The site on the slr1659 superfamily regulator from Nannocystis sp. posed a mixed chemical problem. Its helices placed leucine, isoleucine, valine and methionine beside small hydroxyl groups, with an arginine and a lysine nearby, so a nanobody had to cover greasy surface while accommodating polar and charged groups. The structures here were modeled and every binding effect is a prediction drawn from them, not a measurement.

Target sequence: MEVRETEAVVRFSPETATVYFSGALRLANVKAYDNVAKLLHAAAAQVGEQPLVLDFKELKFLNSSGITALSLFVVGARKAGKPQLKLVGSKATAWQQKSLANFQMLWKEVPLVIE

Starting nanobody: QVQLQESGGGLVQAGGSLKLSCTASGLDFEDFIVGWFRQIARKKREFVASIAGADGKINYLDSVKGRFIISRDDAKNTLYLQMNSLKPEDTAVYYCAATLPFYNPIIPENYPYWGQGTQVTVSS

Folding the sequences together gives this model.
């Protein structure tokens, strides 16, 4: 499963139970992220009892609408009690440390790995 | 889908009171910051009040402090605004809105979810 935007790709790999974010996500508003949200929900349905990994290591930029859209997914997963989530980010990308910590504020038990 | 719906607006004389309600479907207010904004004709939406889900922190616009009381009933998933000592300058469309806990509640651009609004008219 894959969503291609002008500057970004979001791809789910069932083999790794991982959604990979790459490029720059700068969509105009939260509604513009509906296809990304649909991919996340479909990935959540496929991983079953495995944690769903959200891998941001190749994502150079994420705008405030994107942070909001991903945060709503995190809240939904917490309320449903599944899937469990794991967040992976890069030390090289300064925005990620604060933004990924915000996702942990929504669901404290979600592991965050900065590589 | 998330939907917010306001009710309780109407026409009231200066010095009177109204109570606004907002119900939600598709989200639980306890997970969000929820608040009221108002729009006076042809002006930008103005922050009125907010209440945070987790810690219950309340913020008010200075001009409504002591007159307006925001509250929330999580069991009913309902937000309230008790408006007392109403003045003609309180005449506006009032909007219910919801945002995430890490955003500044005063900034309307931080809110992804909005109701359709309810008219409050205060006559002299």
């Amino acid at each position: 499963m894959e969503v291609r935007e002008t500057e970004a790709v979001v791809r789910f790999s069932p083999e790794t139970a991982t959604v990979y974010f790459s490029g720059a996500l700068r969509l105009a508003n939260v509604k513009a992220y509906d296809n990304v949200a649909k991919l996340l929900h479909a990935a959540a349905a496929q991983v079953g009892e495995q944690p769903l990994v959200l891998d941001f290591k190749e994502l150079k930029f994420l705008n405030s609408s994107g942070i909001t859209a991903l945060s709503l997914f995190v809240v939904g997963a917490r309320k449903a009690g599944k899937p469990q989530l794991k967040l992976v980010g890069s030390k090289a990308t300064a925005w990620q440390q604060k933004s990924l910590a915000n996702f942990q504020m929504l669901w404290k038990e979600v592991p965050l790995v900065i590589e | 889908q998330v939907q917010l719906q306001e009710s309780g607006g109407g026409l009231v004389q200066a010095g009177g009171s109204l109570k606004l309600s907002c119900t939600a479907s598709g989200l639980d207010f306890e997970d969000f910051i929820v608040g009221w904004f108002r729009q006076i004709a042809r002006k930008k939406r103005e922050f009125v009040a907010s209440i945070a889900g987790a810690d219950g922190k309340i913020n008010y616009l200075d001009s409504v402090k002591g007159r307006f009381i925001i509250s929330r009933d999580d069991a009913k998933n309902t937000l309230y605004l008790q408006m007392n000592s109403l003045k003609p300058e309180d005449t506006a469309v009032y909007y219910c809105a919801a945002t995430l806990p890490f955003y500044n509640p005063i900034i309307p651009e931080n809110y992804p979810y909005w109701g359709q609004g309810t008219q409050v008219t205060v006559s002299s």

Numbering runs sequentially along each chain rather than following an antibody scheme. Every mutation was made in the nanobody, and each variant was built from and compared with the reference, meaning the best design up to that point.

Bottom line on L to Y at position 100 and Y to W at position 103: much poorer predicted binding. In CDR3, L100 had rested against the target's T68 and S71, and Y103 had hydrogen-bonded to that threonine. The variant could not be placed reliably, perhaps because the larger rings did not fit. The starting design remained the reference.

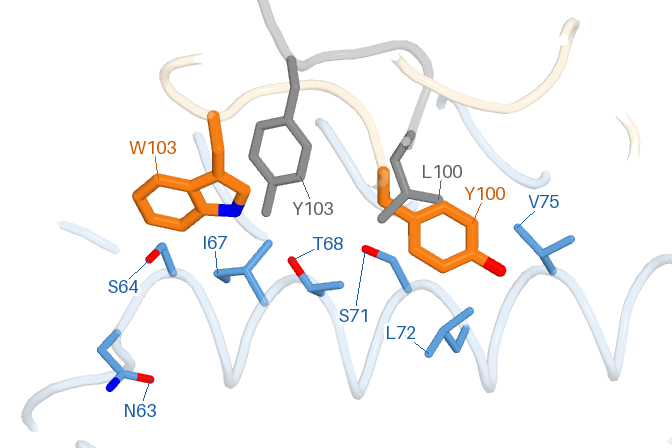
Positions 100 (L to Y) and 103 (Y to W) near the target's T68 and S71, with old side chains gray, new ones orange and target residues blue. Only one of the repeated predictions is pictured each time, with dashes for its possible hydrogen bonds; only those that persist from model to model count as bonds in the text.

On the matter of A to G at position 52, A to E at position 54 and Y to R at position 103, predicted binding improved. Neither CDR2 position made steady target contact before or after. R103 kept a hydrogen bond to the target's T68 and added one to the backbone of S64, while the binder's F102 lost contact with the target's M105. Arginine's reach and multiple donors plausibly suited this polar spot, though its contribution was not isolated. All three mutations entered the reference.

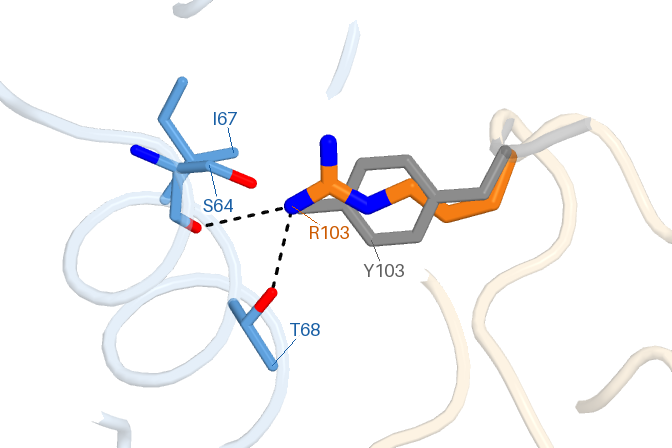
Y to R at position 103, with the target's S64, I67 and T68.

The predicted binding outcome for F to M at position 32 and Y to G at position 113, against the reference, was a large loss. Both rings, in CDR1 and CDR3 respectively, had lain against the target's L72. M32 only grazed it, and G113 held no steady contact. The binder's positions 100 to 102 gained contacts with the target's M105 or L106, but these apparently did not make up for uncovering the leucine. The reference stood.

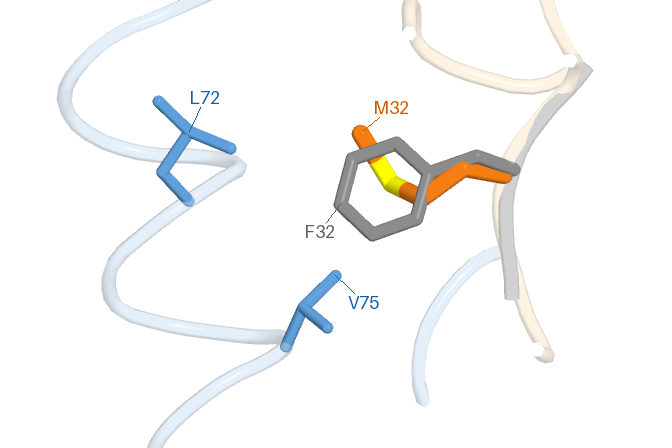
F to M at position 32, with the target's L72 and V75.

Bottom line on E to D at position 30 and D to K at position 31: far weaker predicted binding. In CDR1, E30 had formed a salt bridge with the target's K79, and D31 with both R78 and K79. No dependable complex emerged. Lysine facing two positive charges was the likely problem, although shortening the acid at position 30 may have contributed. Neither mutation was kept.

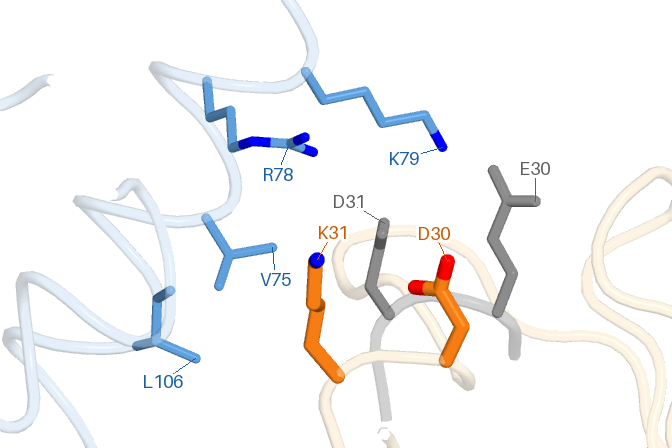
Positions 30 (E to D) and 31 (D to K), with the target's R78 and K79.

On the matter of E to A at position 54 and P to L at position 112, modeled binding strengthened. Position 54 returned to its original alanine, still without steady target contact. In CDR3, L112 touched the target's T68 as proline had, while the binder's Y113 lost its contact with the target's L72. These contacts did not explain the gain. This variant became the reference.

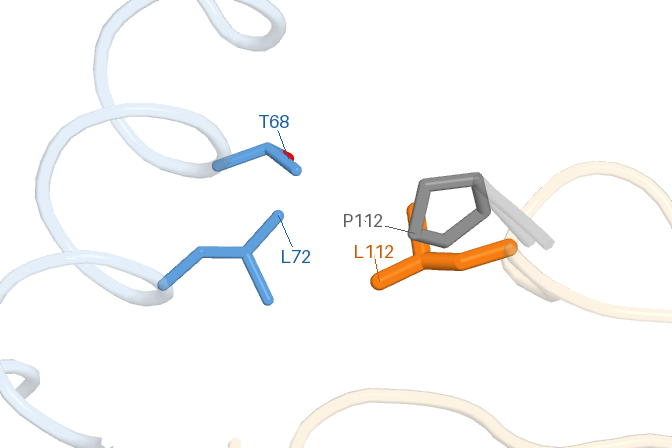
P to L at position 112, with the target's T68 and L72.

The computed binding outcome for F to D at position 102 and R to Q at position 103 was a steep loss. The binder's F102 had nestled among the target's I67, S71, N102 and L106, and R103 had hydrogen-bonded to the target's S64 and T68. The variant's placement was uncertain. A carboxylate would be costly to bury in that partly greasy patch, and glutamine has less reach than arginine. Both mutations were dropped.

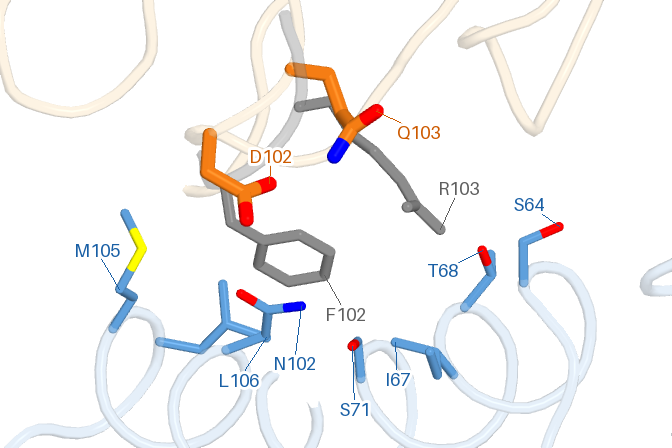
Positions 102 (F to D) and 103 (R to Q), with the target's S64, I67, T68 and L106.

Bottom line on I to T at position 58 and L to I at position 112: improved predicted binding. Position 58, in CDR2, had no steady target contact in either form. Whereas L112 had touched only the target's T68, I112 reached L72 as well, and the binder's Y113 regained its own contact with that leucine. Branching nearer the backbone may have fitted this surface better, though an indirect effect of T58 could not be excluded. Both were carried into the reference.

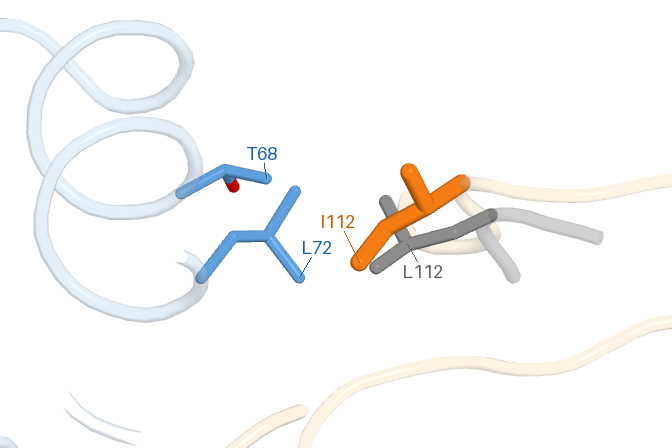
L to I at position 112, with the target's T68 and L72.

On the matter of L to R at position 100 and R to K at position 103, predicted binding suffered badly. No trustworthy pose was obtained. Arginine put a charge where leucine had covered the target's uncharged T68 and S71. Lysine kept the charge at position 103 but lacked the broad guanidinium group, which may have been needed to span the target's S64 and T68. The reference was retained.

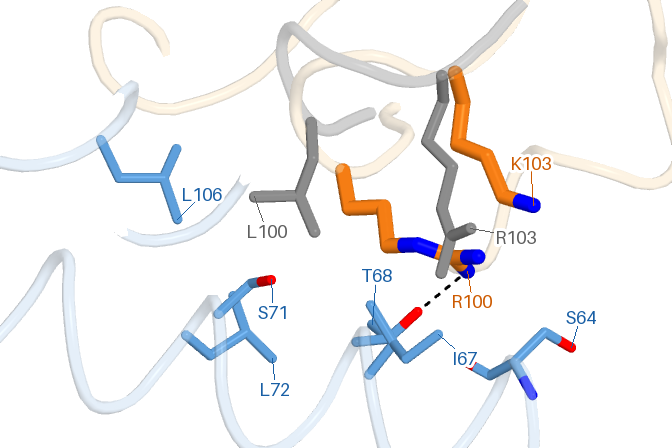
Positions 100 (L to R) and 103 (R to K), with the target's S64, T68 and S71.

The expected binding outcome for P to I at position 101 and F to Q at position 102 was a heavy loss. Both original residues had touched the target's L106, and the variant found no convincing position. Removing proline may have loosened CDR3, while glutamine offered a polar amide in place of a flat nonpolar face. Neither went forward.

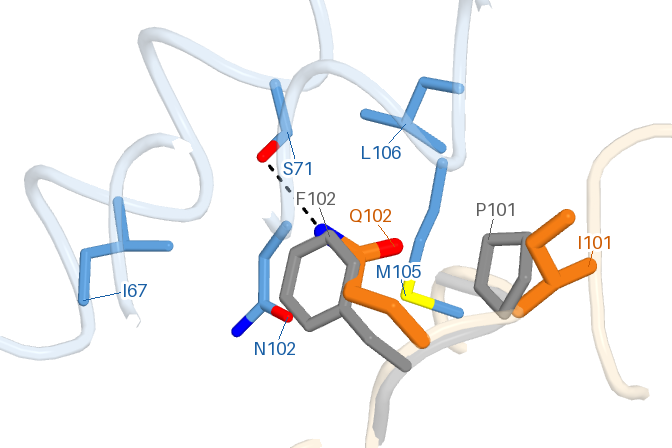
Positions 101 (P to I) and 102 (F to Q), with the target's I67, M105 and L106.

Bottom line on D to W at position 28, F to Y at position 102 and R to S at position 103: much poorer modeled binding. W28, in CDR1, still leaned on the target's K79 but could not form the salt bridge. Y102 gained a hydrogen bond to the target's S71 and contact with M105, but left I67. S103 held none of arginine's hydrogen bonds. The losses seemingly outweighed the gains, and the reference stayed.

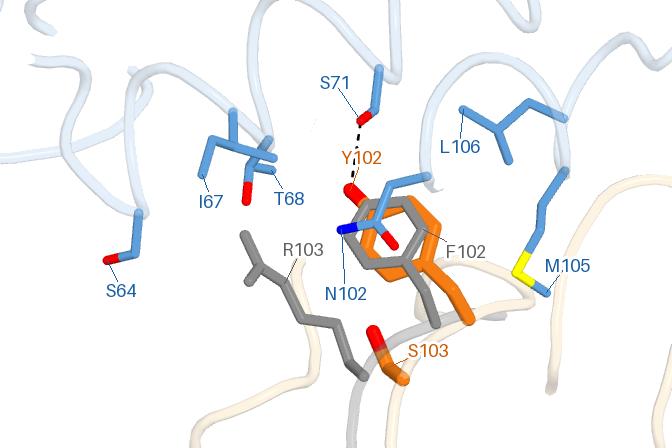
Positions 102 (F to Y) and 103 (R to S), with the target's S64, I67, T68 and S71.

On the matter of E to G at position 30 and L to Y at position 100, computed binding fell sharply. Glycine removed an acid that had paired with the target's K79, and tyrosine again replaced the compact leucine over the target's T68 and S71. As with the earlier Y100 variant, the pose was unreliable, which cast suspicion on tyrosine without isolating it. The pair was discarded.

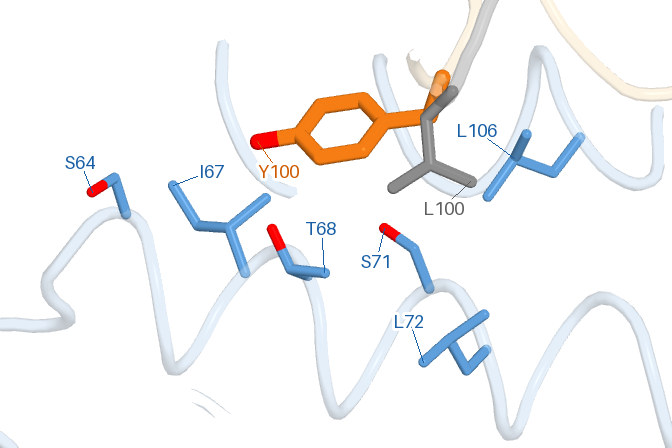
L to Y at position 100, with the target's T68, S71 and L72.

The predicted binding outcome for L to F at position 100 and P to L at position 101 was a loss. F100 kept leucine's contacts and extended to the target's L72 and L106, while L101 touched that same L106 as proline had. However, the binder's F32 lost the target's L72, and its I112 lost the target's T68. The larger side chains may have displaced their neighbors. The reference was unchanged.

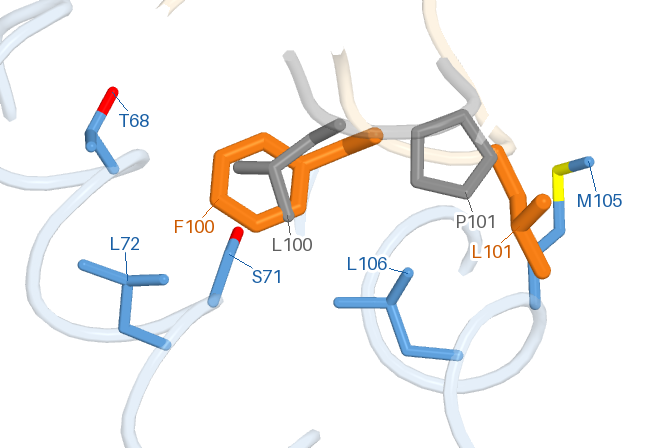
Positions 100 (L to F) and 101 (P to L), with the target's T68, L72 and L106.

Bottom line on F to M at position 32, F to W at position 102 and R to W at position 103: far poorer predicted binding. The variant gave no credible arrangement. It surrendered a ring on the target's L72 and arginine's bonds to the target's S64 and T68, and two adjacent tryptophans may have crowded the loop. None was adopted.

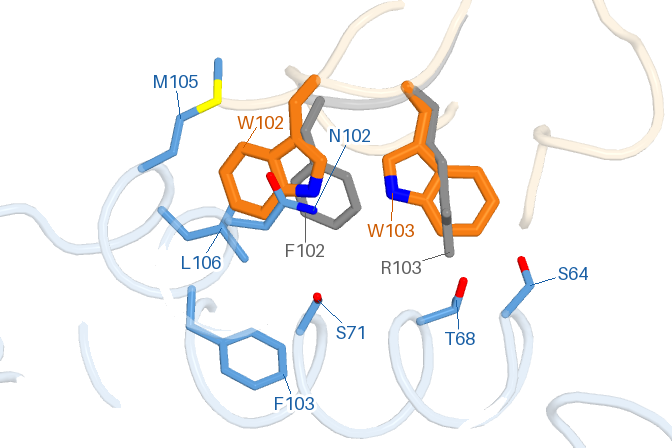
Positions 102 (F to W) and 103 (R to W), overlaid on the reference pose near the target's T68, S71 and L106.

On the matter of D to S at position 28 and F to S at position 102, expected binding weakened greatly. The complex could not be modeled with confidence. Serine had no charge to pair with the target's K79 and was probably too small to cover the patch between the target's I67 and L106. The reference held.

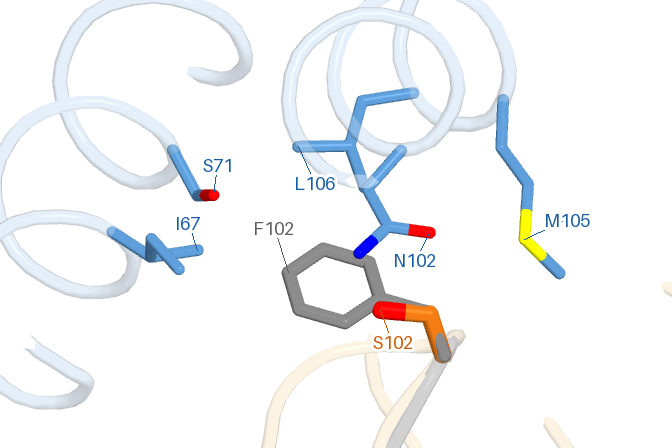
F to S at position 102, overlaid on the reference pose near the target's I67 and L106.

The modeled binding outcome for L to E at position 100, F to Y at position 102 and Y to R at position 113 was a large loss. No pose was well supported. Charges replaced side chains that had covered the target's T68, S71 and L72, a plausible penalty that left the effect of Y102 unresolved. All were set aside.

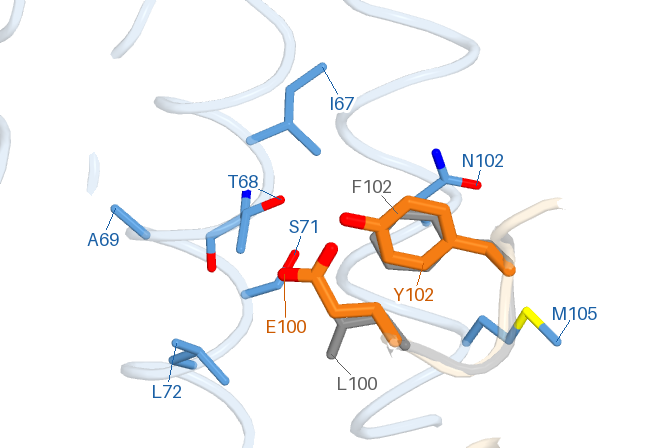
Positions 100 (L to E) and 102 (F to Y), overlaid on the reference pose near the target's I67, T68 and S71.

Bottom line on L to F at position 100 and Y to F at position 113: poorer predicted binding. F113 preserved tyrosine's contact with the target's L72. F100 again spread onto the target's L72 and L106, and again the binder's F32 lost the former. The repetition suggested that a ring at position 100 competed with F32 for the same surface. The reference was kept.

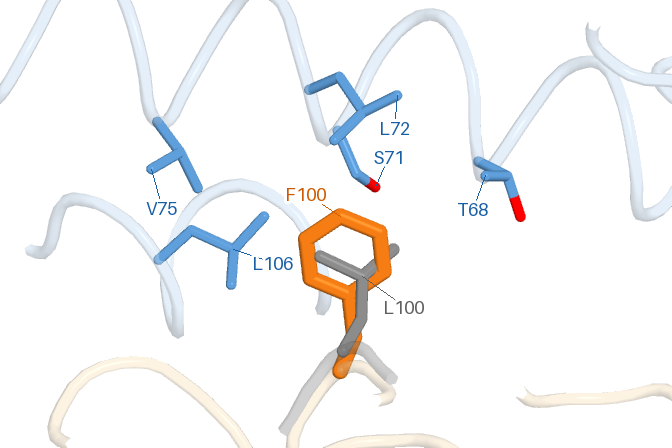
L to F at position 100, with the target's T68, S71, L72 and L106.

On the matter of E to D at position 30, L to D at position 100 and F to L at position 102, predicted binding dropped steeply. The variant's orientation was left in doubt. It shortened an acid reaching the target's K79, set a charge against the target's T68 and S71, and shrank the side chain facing the target's I67. Any of these could have mattered, and none was retained.

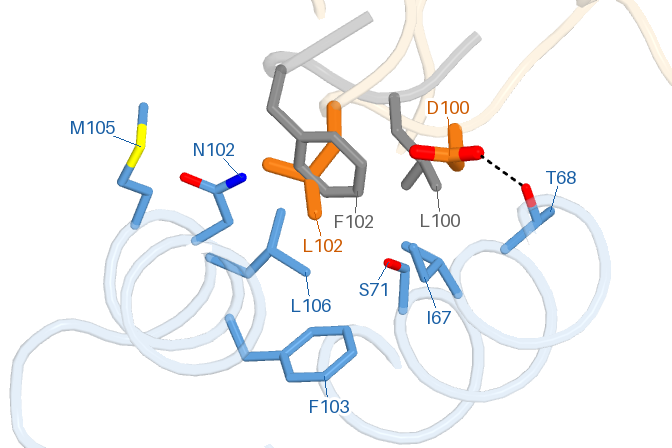
Positions 100 (L to D) and 102 (F to L), with the target's I67, T68 and S71.

The computed binding outcome for D to S at position 31 and F to L at position 102 was a severe loss. S31 lacked both salt bridges and only brushed the target's V75 and K79. L102 exchanged all of phenylalanine's contacts for the target's M105. The binder's L100 picked up the target's L72, but R103 no longer bonded to the target's S64, suggesting that the loop had shifted. The reference stayed in place.

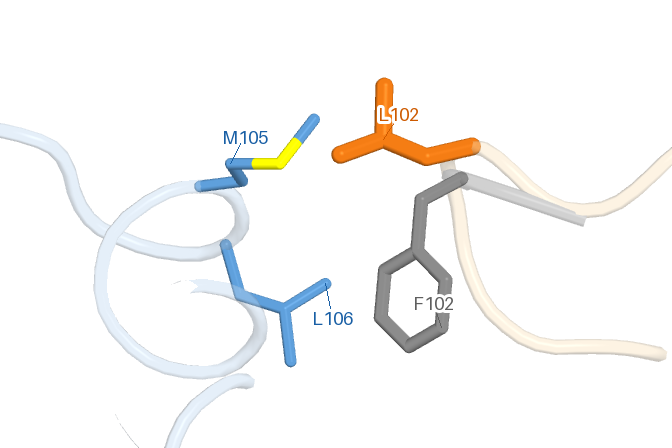
F to L at position 102, with the reference overlaid on the variant's pose near the target's M105 and L106.

The best design overall carried A to G at position 52, I to T at position 58, Y to R at position 103 and P to I at position 112. Its predicted binding was far better than the starting design's, and its interface was modeled with confidence.

Final nanobody: QVQLQESGGGLVQAGGSLKLSCTASGLDFEDFIVGWFRQIARKKREFVASIGGADGKTNYLDSVKGRFIISRDDAKNTLYLQMNSLKPEDTAVYYCAATLPFRNPIIPENYIYWGQGTQVTVSS

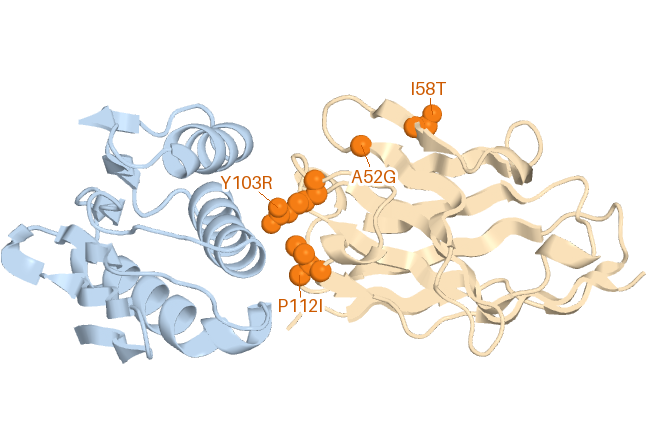
The final complex, with the target pale blue, the nanobody pale orange and side chains that differ from the start as orange spheres.

Although mutations were never tested singly, the predictions favored a consistent pattern. Acids at binder positions 28, 30 and 31 met the target's R78 and K79. A compact leucine at 100 covered the target's T68 and S71, proline at 101 touched its L106, and phenylalanine at 102 filled the patch formed by its I67, S71, N102 and L106. Arginine at 103 supplied hydrogen bonds to the target's S64 and T68, while aromatic rings at 32 and 113 and isoleucine at 112 gathered around its L72. The predictions disfavored variants that removed or reversed the CDR1 charges, put bulk or charge at 100, replaced F102 or R103, or uncovered the target's L72. Extra contacts for one side chain were not favored when its neighbors lost theirs.